Minibinder variants against GreA

The target is transcription elongation factor GreA from the SAR202 cluster.

Target sequence: MHSGSQLSQEGYDRLVAQLEDLKDQRALVLEDIKRAMADKDFRENAPLDAAKDQQGIIELRIRELEASINNAQILPVGASSKVARSSVGAKITLKDTNSGKTVAYTLVDVREADVTEGKISTTSPVGQALLDRSVGDEVTINVPKGTLRYQVQRITGIS

Starting binder sequence: SAEAEARRIRRAYRRLLRELRRQGLLELINRLNDVYFYYLMGEISFDEGMAMIDDIEAEARRLQ

The predicted pose of the binder on its target:
């Protein structure tokens, strides 16, 4: 018996989806490394160094996520870690009411904010719009071309 | 290409994010993340996003 995390089937499926997203990001970083090496001027290769730093971070996250998936025990229905309202640390799944596309963001402190990782600062206008929300709420975010309209689909408080 | 543009702006975003974190420039971190969020949502073009990133970088240099 593994001593790994206990997850709902839905939680397990989300981990698998996150892993696939990280693998896509890894492919992009590998192309960045390839391009930086093709420039041949290794004496000023800060782009290569930055891409390799990014690669290291992504590889670590992939390994951690693979370990979580491999050690996961799928719990019976009803073991979900859903929470009622969004707050710092929450992951919020949103549906764009125009396109029907689904996106997910995690609310974090500004120092940890990184849009490429889906981490949105609670002090930004986008993050403020996502705080203190419940499933089913409509959220409007003002953007340069008008407004983005989302409906909150899910809120989870455990990563 | 659109793929090359996406990689270029992502690299510029990540590079500047790391720099702003090092300097503790929290308001500029927020602005940078908003810019990249708007780009990903299709709200601003690649050219607009790159210009805004350059503006943020210039402001950061003036604060040094």
């Amino acid at each position: 018996m593994h001593s790994g995390s206990q997850l709902s089937q839905e939680g397990y499926d989300r981990l698998v989806a996150q892993l696939e997203d990280l693998k896509d990001q890894r492919a992009l970083v590998l192309e960045d490394i390839k391009r930086a090496m093709a420039d041949k001027d290794f004496r000023e290769n800060a782009p290569l160094d930055a891409a390799k730093d990014q690669q290291g971070i992504i590889e670590l996250r992939i390994r951690e996520l693979e370990a979580s998936i491999n050690n996961a025990q799928i719990l019976p229905v009803g073991a979900s870690s859903k929470v009622a309202r969004s707050s710092v640390g929450a992951k919020i799944t949103l549906k764009d009411t125009n396109s029907g596309k689904t996106v997910a963001y995690t609310l974090v402190d500004v120092r940890e904010a990184d849009v490429t990782e889906g981490k949105i600062s609670t002090t930004s206008p986008v993050g403020q719009a996502l705080l203190d929300r419940s499933v089913g709420d409509e959220v409007t975010i003002n953007v340069p071309k008008g407004t983005l309209r989302y409906q909150v689909q899910r809120i989870t408080g455990i990563s | 290409s659109a793929e090359a543009e996406a990689r270029r702006i992502r690299r510029a975003y990540r590079r500047l994010l790391r720099e702003l974190r090092r300097q503790g420039l929290l308001e500029l971190i927020n602005r940078l993340n908003d810019v990249y969020f708007y780009y990903l949502m299709g709200e601003i073009s690649f050219d607009e996003g790159m210009a805004m990133i350059d503006d943020i970088e210039a402001e950061a240099r003036r604060l040094q």

All structures and binding outcomes below were computed, and none was measured.

1. R11K with L26S was evaluated against the starting design, and the predicted effect on binding was unfavorable. In the binder's second helix, L26 had rested against target V110 and R111, whereas the small, polar serine reached only V110. Position 11 made no stable contact either way. Binder R14 also lost its salt bridge to target E117, and binder Y13 its packing against target D114. Neither substitution could be singled out as the cause.

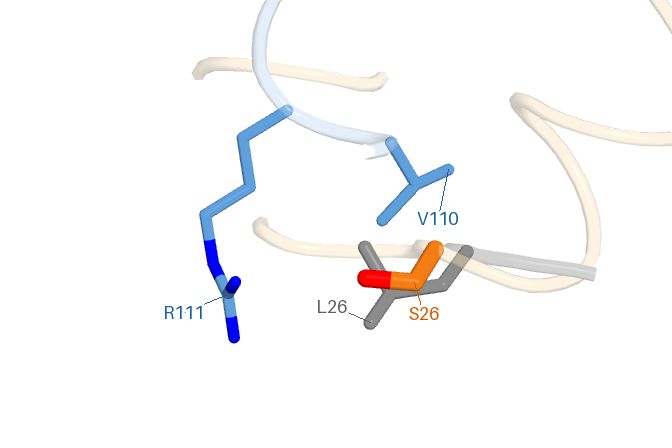
L26S beside target V110 and R111, with the old side chain in gray, the new one in orange and target residues in blue. Throughout, dashed lines are the polar contacts of just the one model drawn; some don't hold up in repeat predictions, and the text doesn't count them.

2. The complex with the R14W binder was predicted to be looser than with the current lead, still the starting design. R14, in the first helix, had formed salt bridges with target D114 and E117 and had hydrogen-bonded to and packed against T116. Tryptophan made no lasting contact, suggesting that this acidic loop called for positive charge more than bulk.

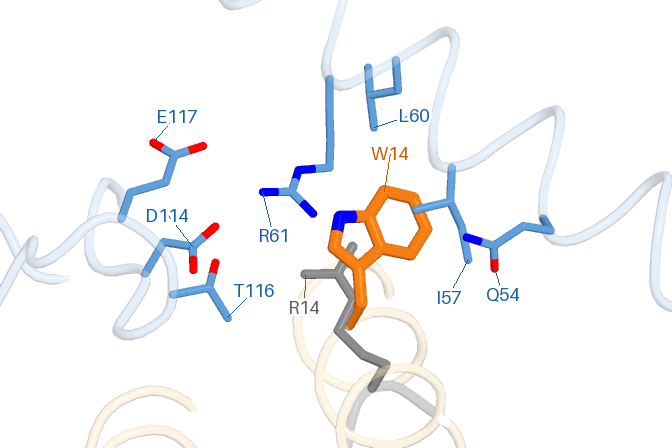
R14W with target D114, T116, E117 and nearby residues.

3. Y13L with I44T probably made a worse binder. Y13, in the first helix, had lain against target D114 and T116, hydrogen-bonding to D114 and the V115 backbone. Leucine, lacking both ring and hydroxyl, only grazed T116. Binder loop position 44 had no stable contact before or after, so the tyrosine was the likelier source of the loss.

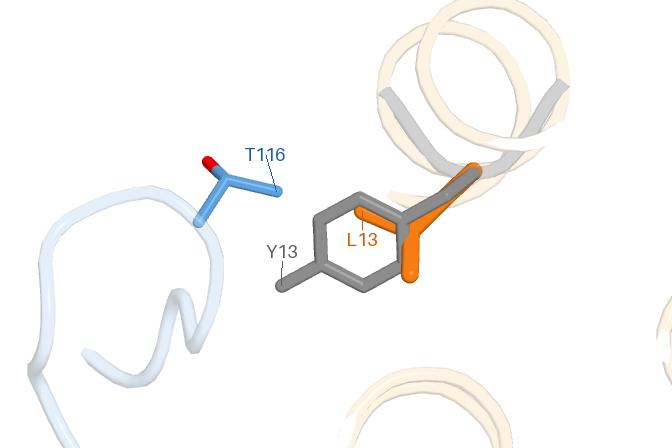
Y13L near target T116, with the old binder overlaid on the new pose.

4. With R21Q, the binder was expected to bind about as strongly as the current lead. Glutamine preserved the hydrogen bonds from this first-helix position to the backbone of target R111 and A113, an interaction that needs no charge. Binder Y13 lost its packing on target D114, and binder N33 its bond to the target V115 backbone, at little apparent cost.

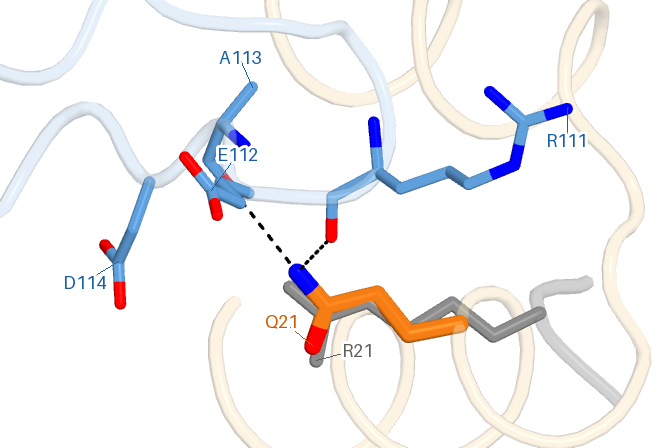
R21Q beside target R111 through D114.

5. Variant R21V/I29V behaved in the model much like the current lead. V21 could not form the backbone hydrogen bonds and only brushed target R111, while V29 kept isoleucine's hydrophobic contact with target V110. Binder Y13 gained packing on target V115, and binder N33 lost its bond to that residue. The hydrogen bonds at position 21 thus appeared dispensable.

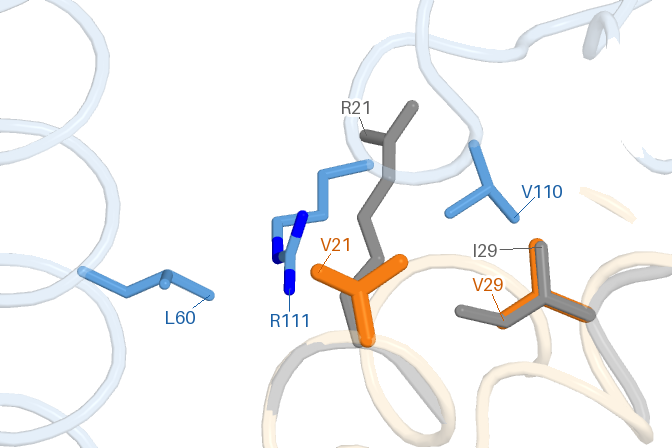
R21V and I29V with target L60, V110 and R111, with the old binder overlaid on the new pose.

6. For R11S with Y13W, the predicted effect was strongly unfavorable. The binder could no longer be placed reliably, so no new contacts could be read. R11 had made no stable contact, while Y13 had been bonded to the target's D114–V115 stretch. The larger tryptophan may not have fitted there, although it was not tested alone.

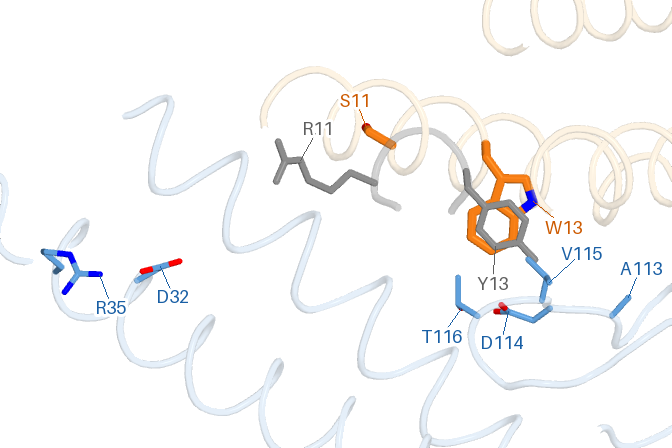
Y13W and R11S with target D32, R35 and A113 through T116.

7. The complex bearing Y38W and L40E was predicted to be tighter, and this variant became the current lead. Both positions lay late in the second helix. W38 covered target V143 and P144 as tyrosine had, and its broader ring may have suited that nonpolar patch. E40 only skimmed target Y105 and V115, much as leucine had skimmed V115. Binder Y13, N30 and D34 gained packing on target V115, T123 and P125, respectively, while binder N33 lost its bond to the V115 backbone. The credit could not be divided between the substitutions.

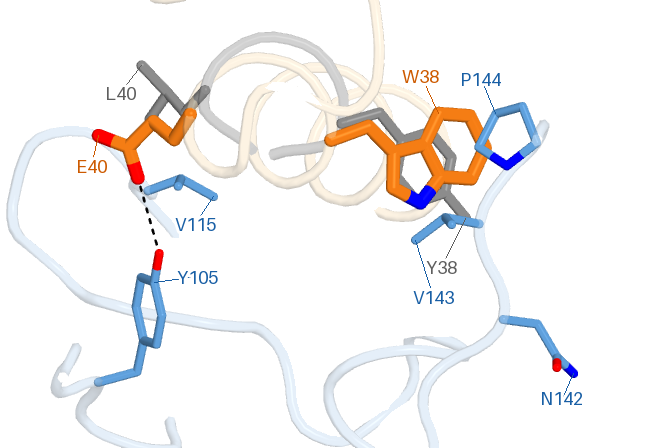
Y38W and L40E with target Y105, V115 and N142 through P144.

8. R14Y with R21H probably made a much worse binder. Y14 gave up the salt bridges to target D114 and E117, kept a hydrogen bond to T116, packed against Q54, I57 and R61, and hydrogen-bonded to R61. H21 rested on target R111 without the backbone bonds. Binder Y13 and L17 both came off target D114. Since position 21 had tolerated valine, losing R14 was the likelier main cause.

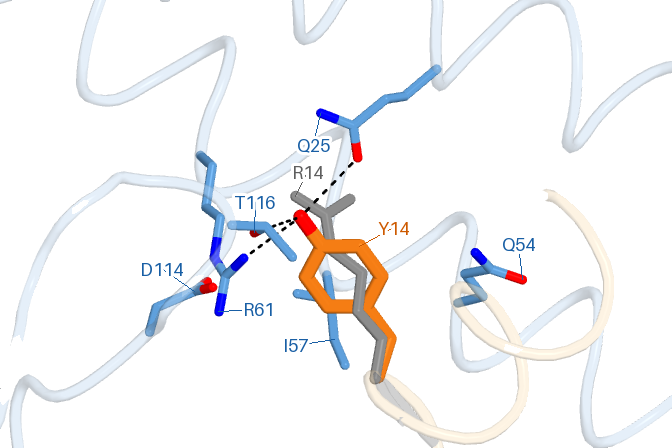
R14Y with target Q54, I57, R61, D114 and T116, with the old binder overlaid on the new pose.

9. With R21K and N33G, the binder was expected to bind more strongly, and both were carried forward. K21 retained the hydrogen bonds to the backbone of target R111 and A113. In the second helix, N33 had packed on target V115 and hydrogen-bonded to S124, whereas glycine hardly reached V115. With contacts lost rather than gained, the interface did not explain the improvement.

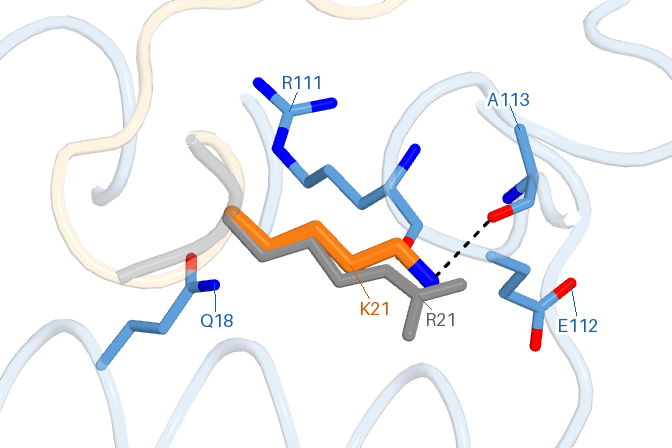
R21K with target Q18 and R111 through A113, with the old binder overlaid on the new pose.

10. Variant D34F/F37L was modelled as a weaker binder. F37, in the second helix, had sat among target Y105, I120, V126, I141 and L148. Leucine kept Y105 and V126 and picked up V115 but missed the rest, so it probably underfilled this hydrophobic site. F34 added target S124 to aspartate's contact with P125, and binder G42 and E43 gained hydrogen bonds to target K145, without offsetting the loss.

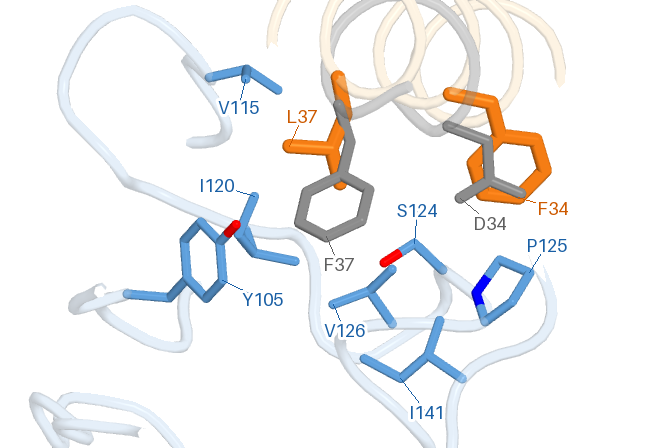
F37L and D34F with target Y105, I120, P125, V126, I141 and nearby residues.

11. For R10V with Q23H, the prediction was neutral. Valine packed against target T116 as arginine had, suggesting that this first-helix contact needed no charge. H23 lost the hydrogen bond between the binder's backbone and target R61. Binder E43 gained contact with target K145, while binder R14 lost its packing on target T116 but kept its salt bridges.

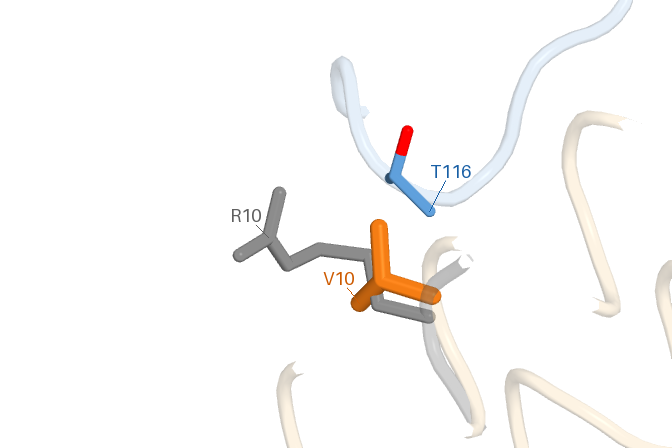
R10V beside target T116.

12. The complex bearing K21E and L26A was predicted to be about as tight as with the current lead. E21 lost the backbone bonds and only brushed target R111 and A113, so even charge reversal was tolerated in this pairing. A26 kept target V110 but lost R111, as serine had in variant 1, making that lost contact an unlikely sole explanation for the earlier result.

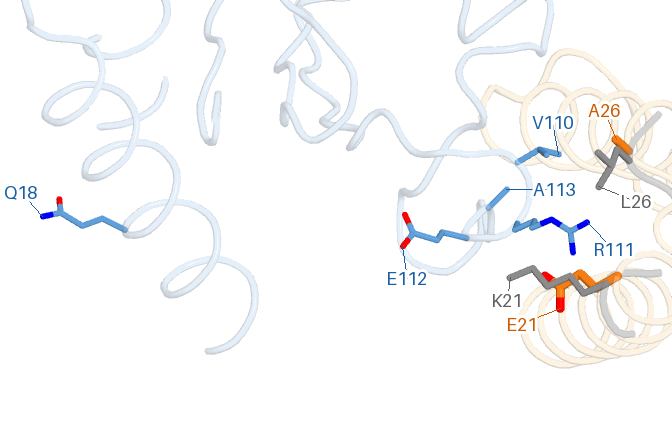
K21E and L26A with target Q18 and V110 through A113.

13. N30Q with D34Y probably made a worse binder. N30, in the second helix, had hydrogen-bonded to target S121 and T123 and packed on S124. The longer glutamine kept the T123 bond and reached V110 but lost S121 and S124. Y34 lay on target S124 and P125, while binder F37 lost target Y105 and I141. Either poorer hydrogen-bond geometry or displacement by the new ring could have been responsible.

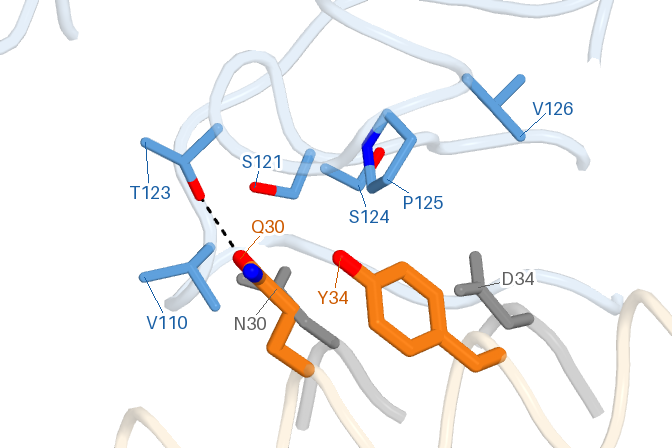
N30Q and D34Y with target V110, S121 and T123 through V126.

14. With M41N alone, the binder was expected to bind more strongly, and this variant became the current lead. At the end of the second helix, asparagine packed against target L148 as methionine had. In the adjoining binder loop, the G42 backbone gained a hydrogen bond to target K145, and E43 packed on P144 and bonded to the K145 backbone. The shorter side chain may have let this loop settle against the target, though similar contacts had also appeared in weaker variants.

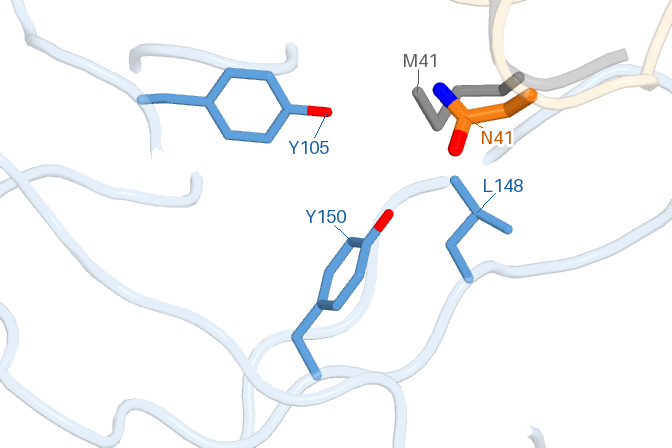
M41N with target Y105, L148 and Y150.

15. Variant R14N/W38L was modelled as a weaker binder. Short, neutral N14 formed no salt bridges and only grazed target D114 and T116. L38 kept target V143 but lost P144, as did binder E43 and I44, and binder F37 lost target I141. Binder N41 gained a hydrogen bond to target Y150, but both ends of the interface had thinned, and either could have contributed.

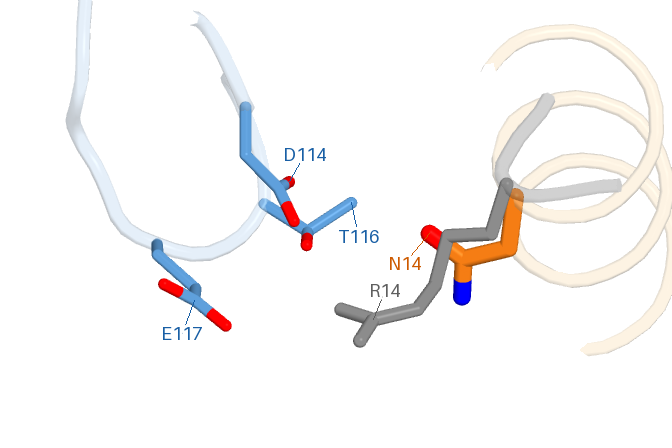
R14N with target D114, T116 and E117.

16. For Y13N with R14Y, the predicted effect was unfavorable. N13 still packed on target T116 but lost tyrosine's packing and backbone hydrogen bond at V115. Y14 made no stable contact, leaving target D114 and E117 without their salt bridges. Binder D34 and I44 also came off target P125 and P144, respectively. Weakened contact with the acidic loop was the likely cause.

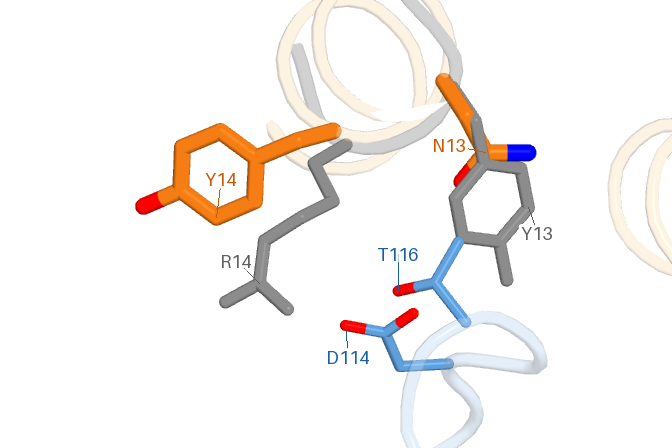
Y13N and R14Y near target D114 and T116, with the old binder overlaid on the new pose.

The best design overall was variant 14, carrying R21K, N33G, Y38W, L40E and M41N. It was predicted to bind far better than the starting design, with a confidently modelled interface.

Final binder sequence: SAEAEARRIRRAYRRLLRELKRQGLLELINRLGDVYFWYENGEISFDEGMAMIDDIEAEARRLQ

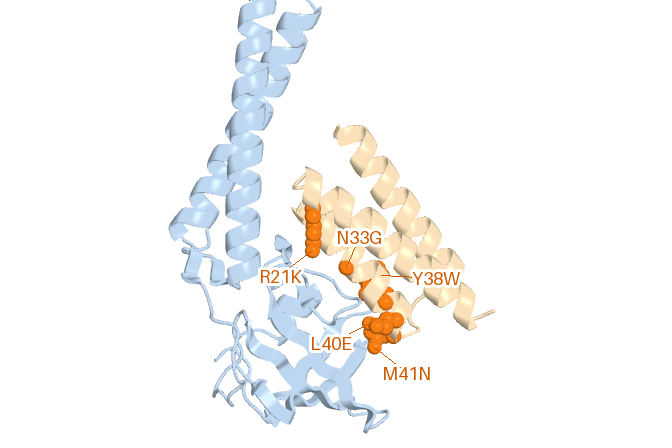
The whole final complex, with the target in pale blue, the binder in pale orange and side chains that differ from the start as orange spheres.

The predictions favored a binder that held the target's acidic D114–E117 loop with arginine at position 14 and tyrosine at 13. Every variant replacing either fared worse, although only R14W was tested alone. Along the second helix, they favored a short hydrogen-bonding asparagine at 30 for target S121 and T123, phenylalanine at 37 for the hydrophobic site around Y105, V126, I141 and L148, and a large aromatic at 38 over V143 and P144. Asparagine was preferred to methionine at 41, with the following binder loop lying against target P144 and K145.

Binder positions 10, 21, 23 and 29 appeared more tolerant, and position 26 gave mixed results. On the evidence of mostly paired substitutions, the changes to avoid were removing the charge at 14, replacing the tyrosine at 13, lengthening 30, placing a ring at 34, and shrinking 37 or 38 to leucine.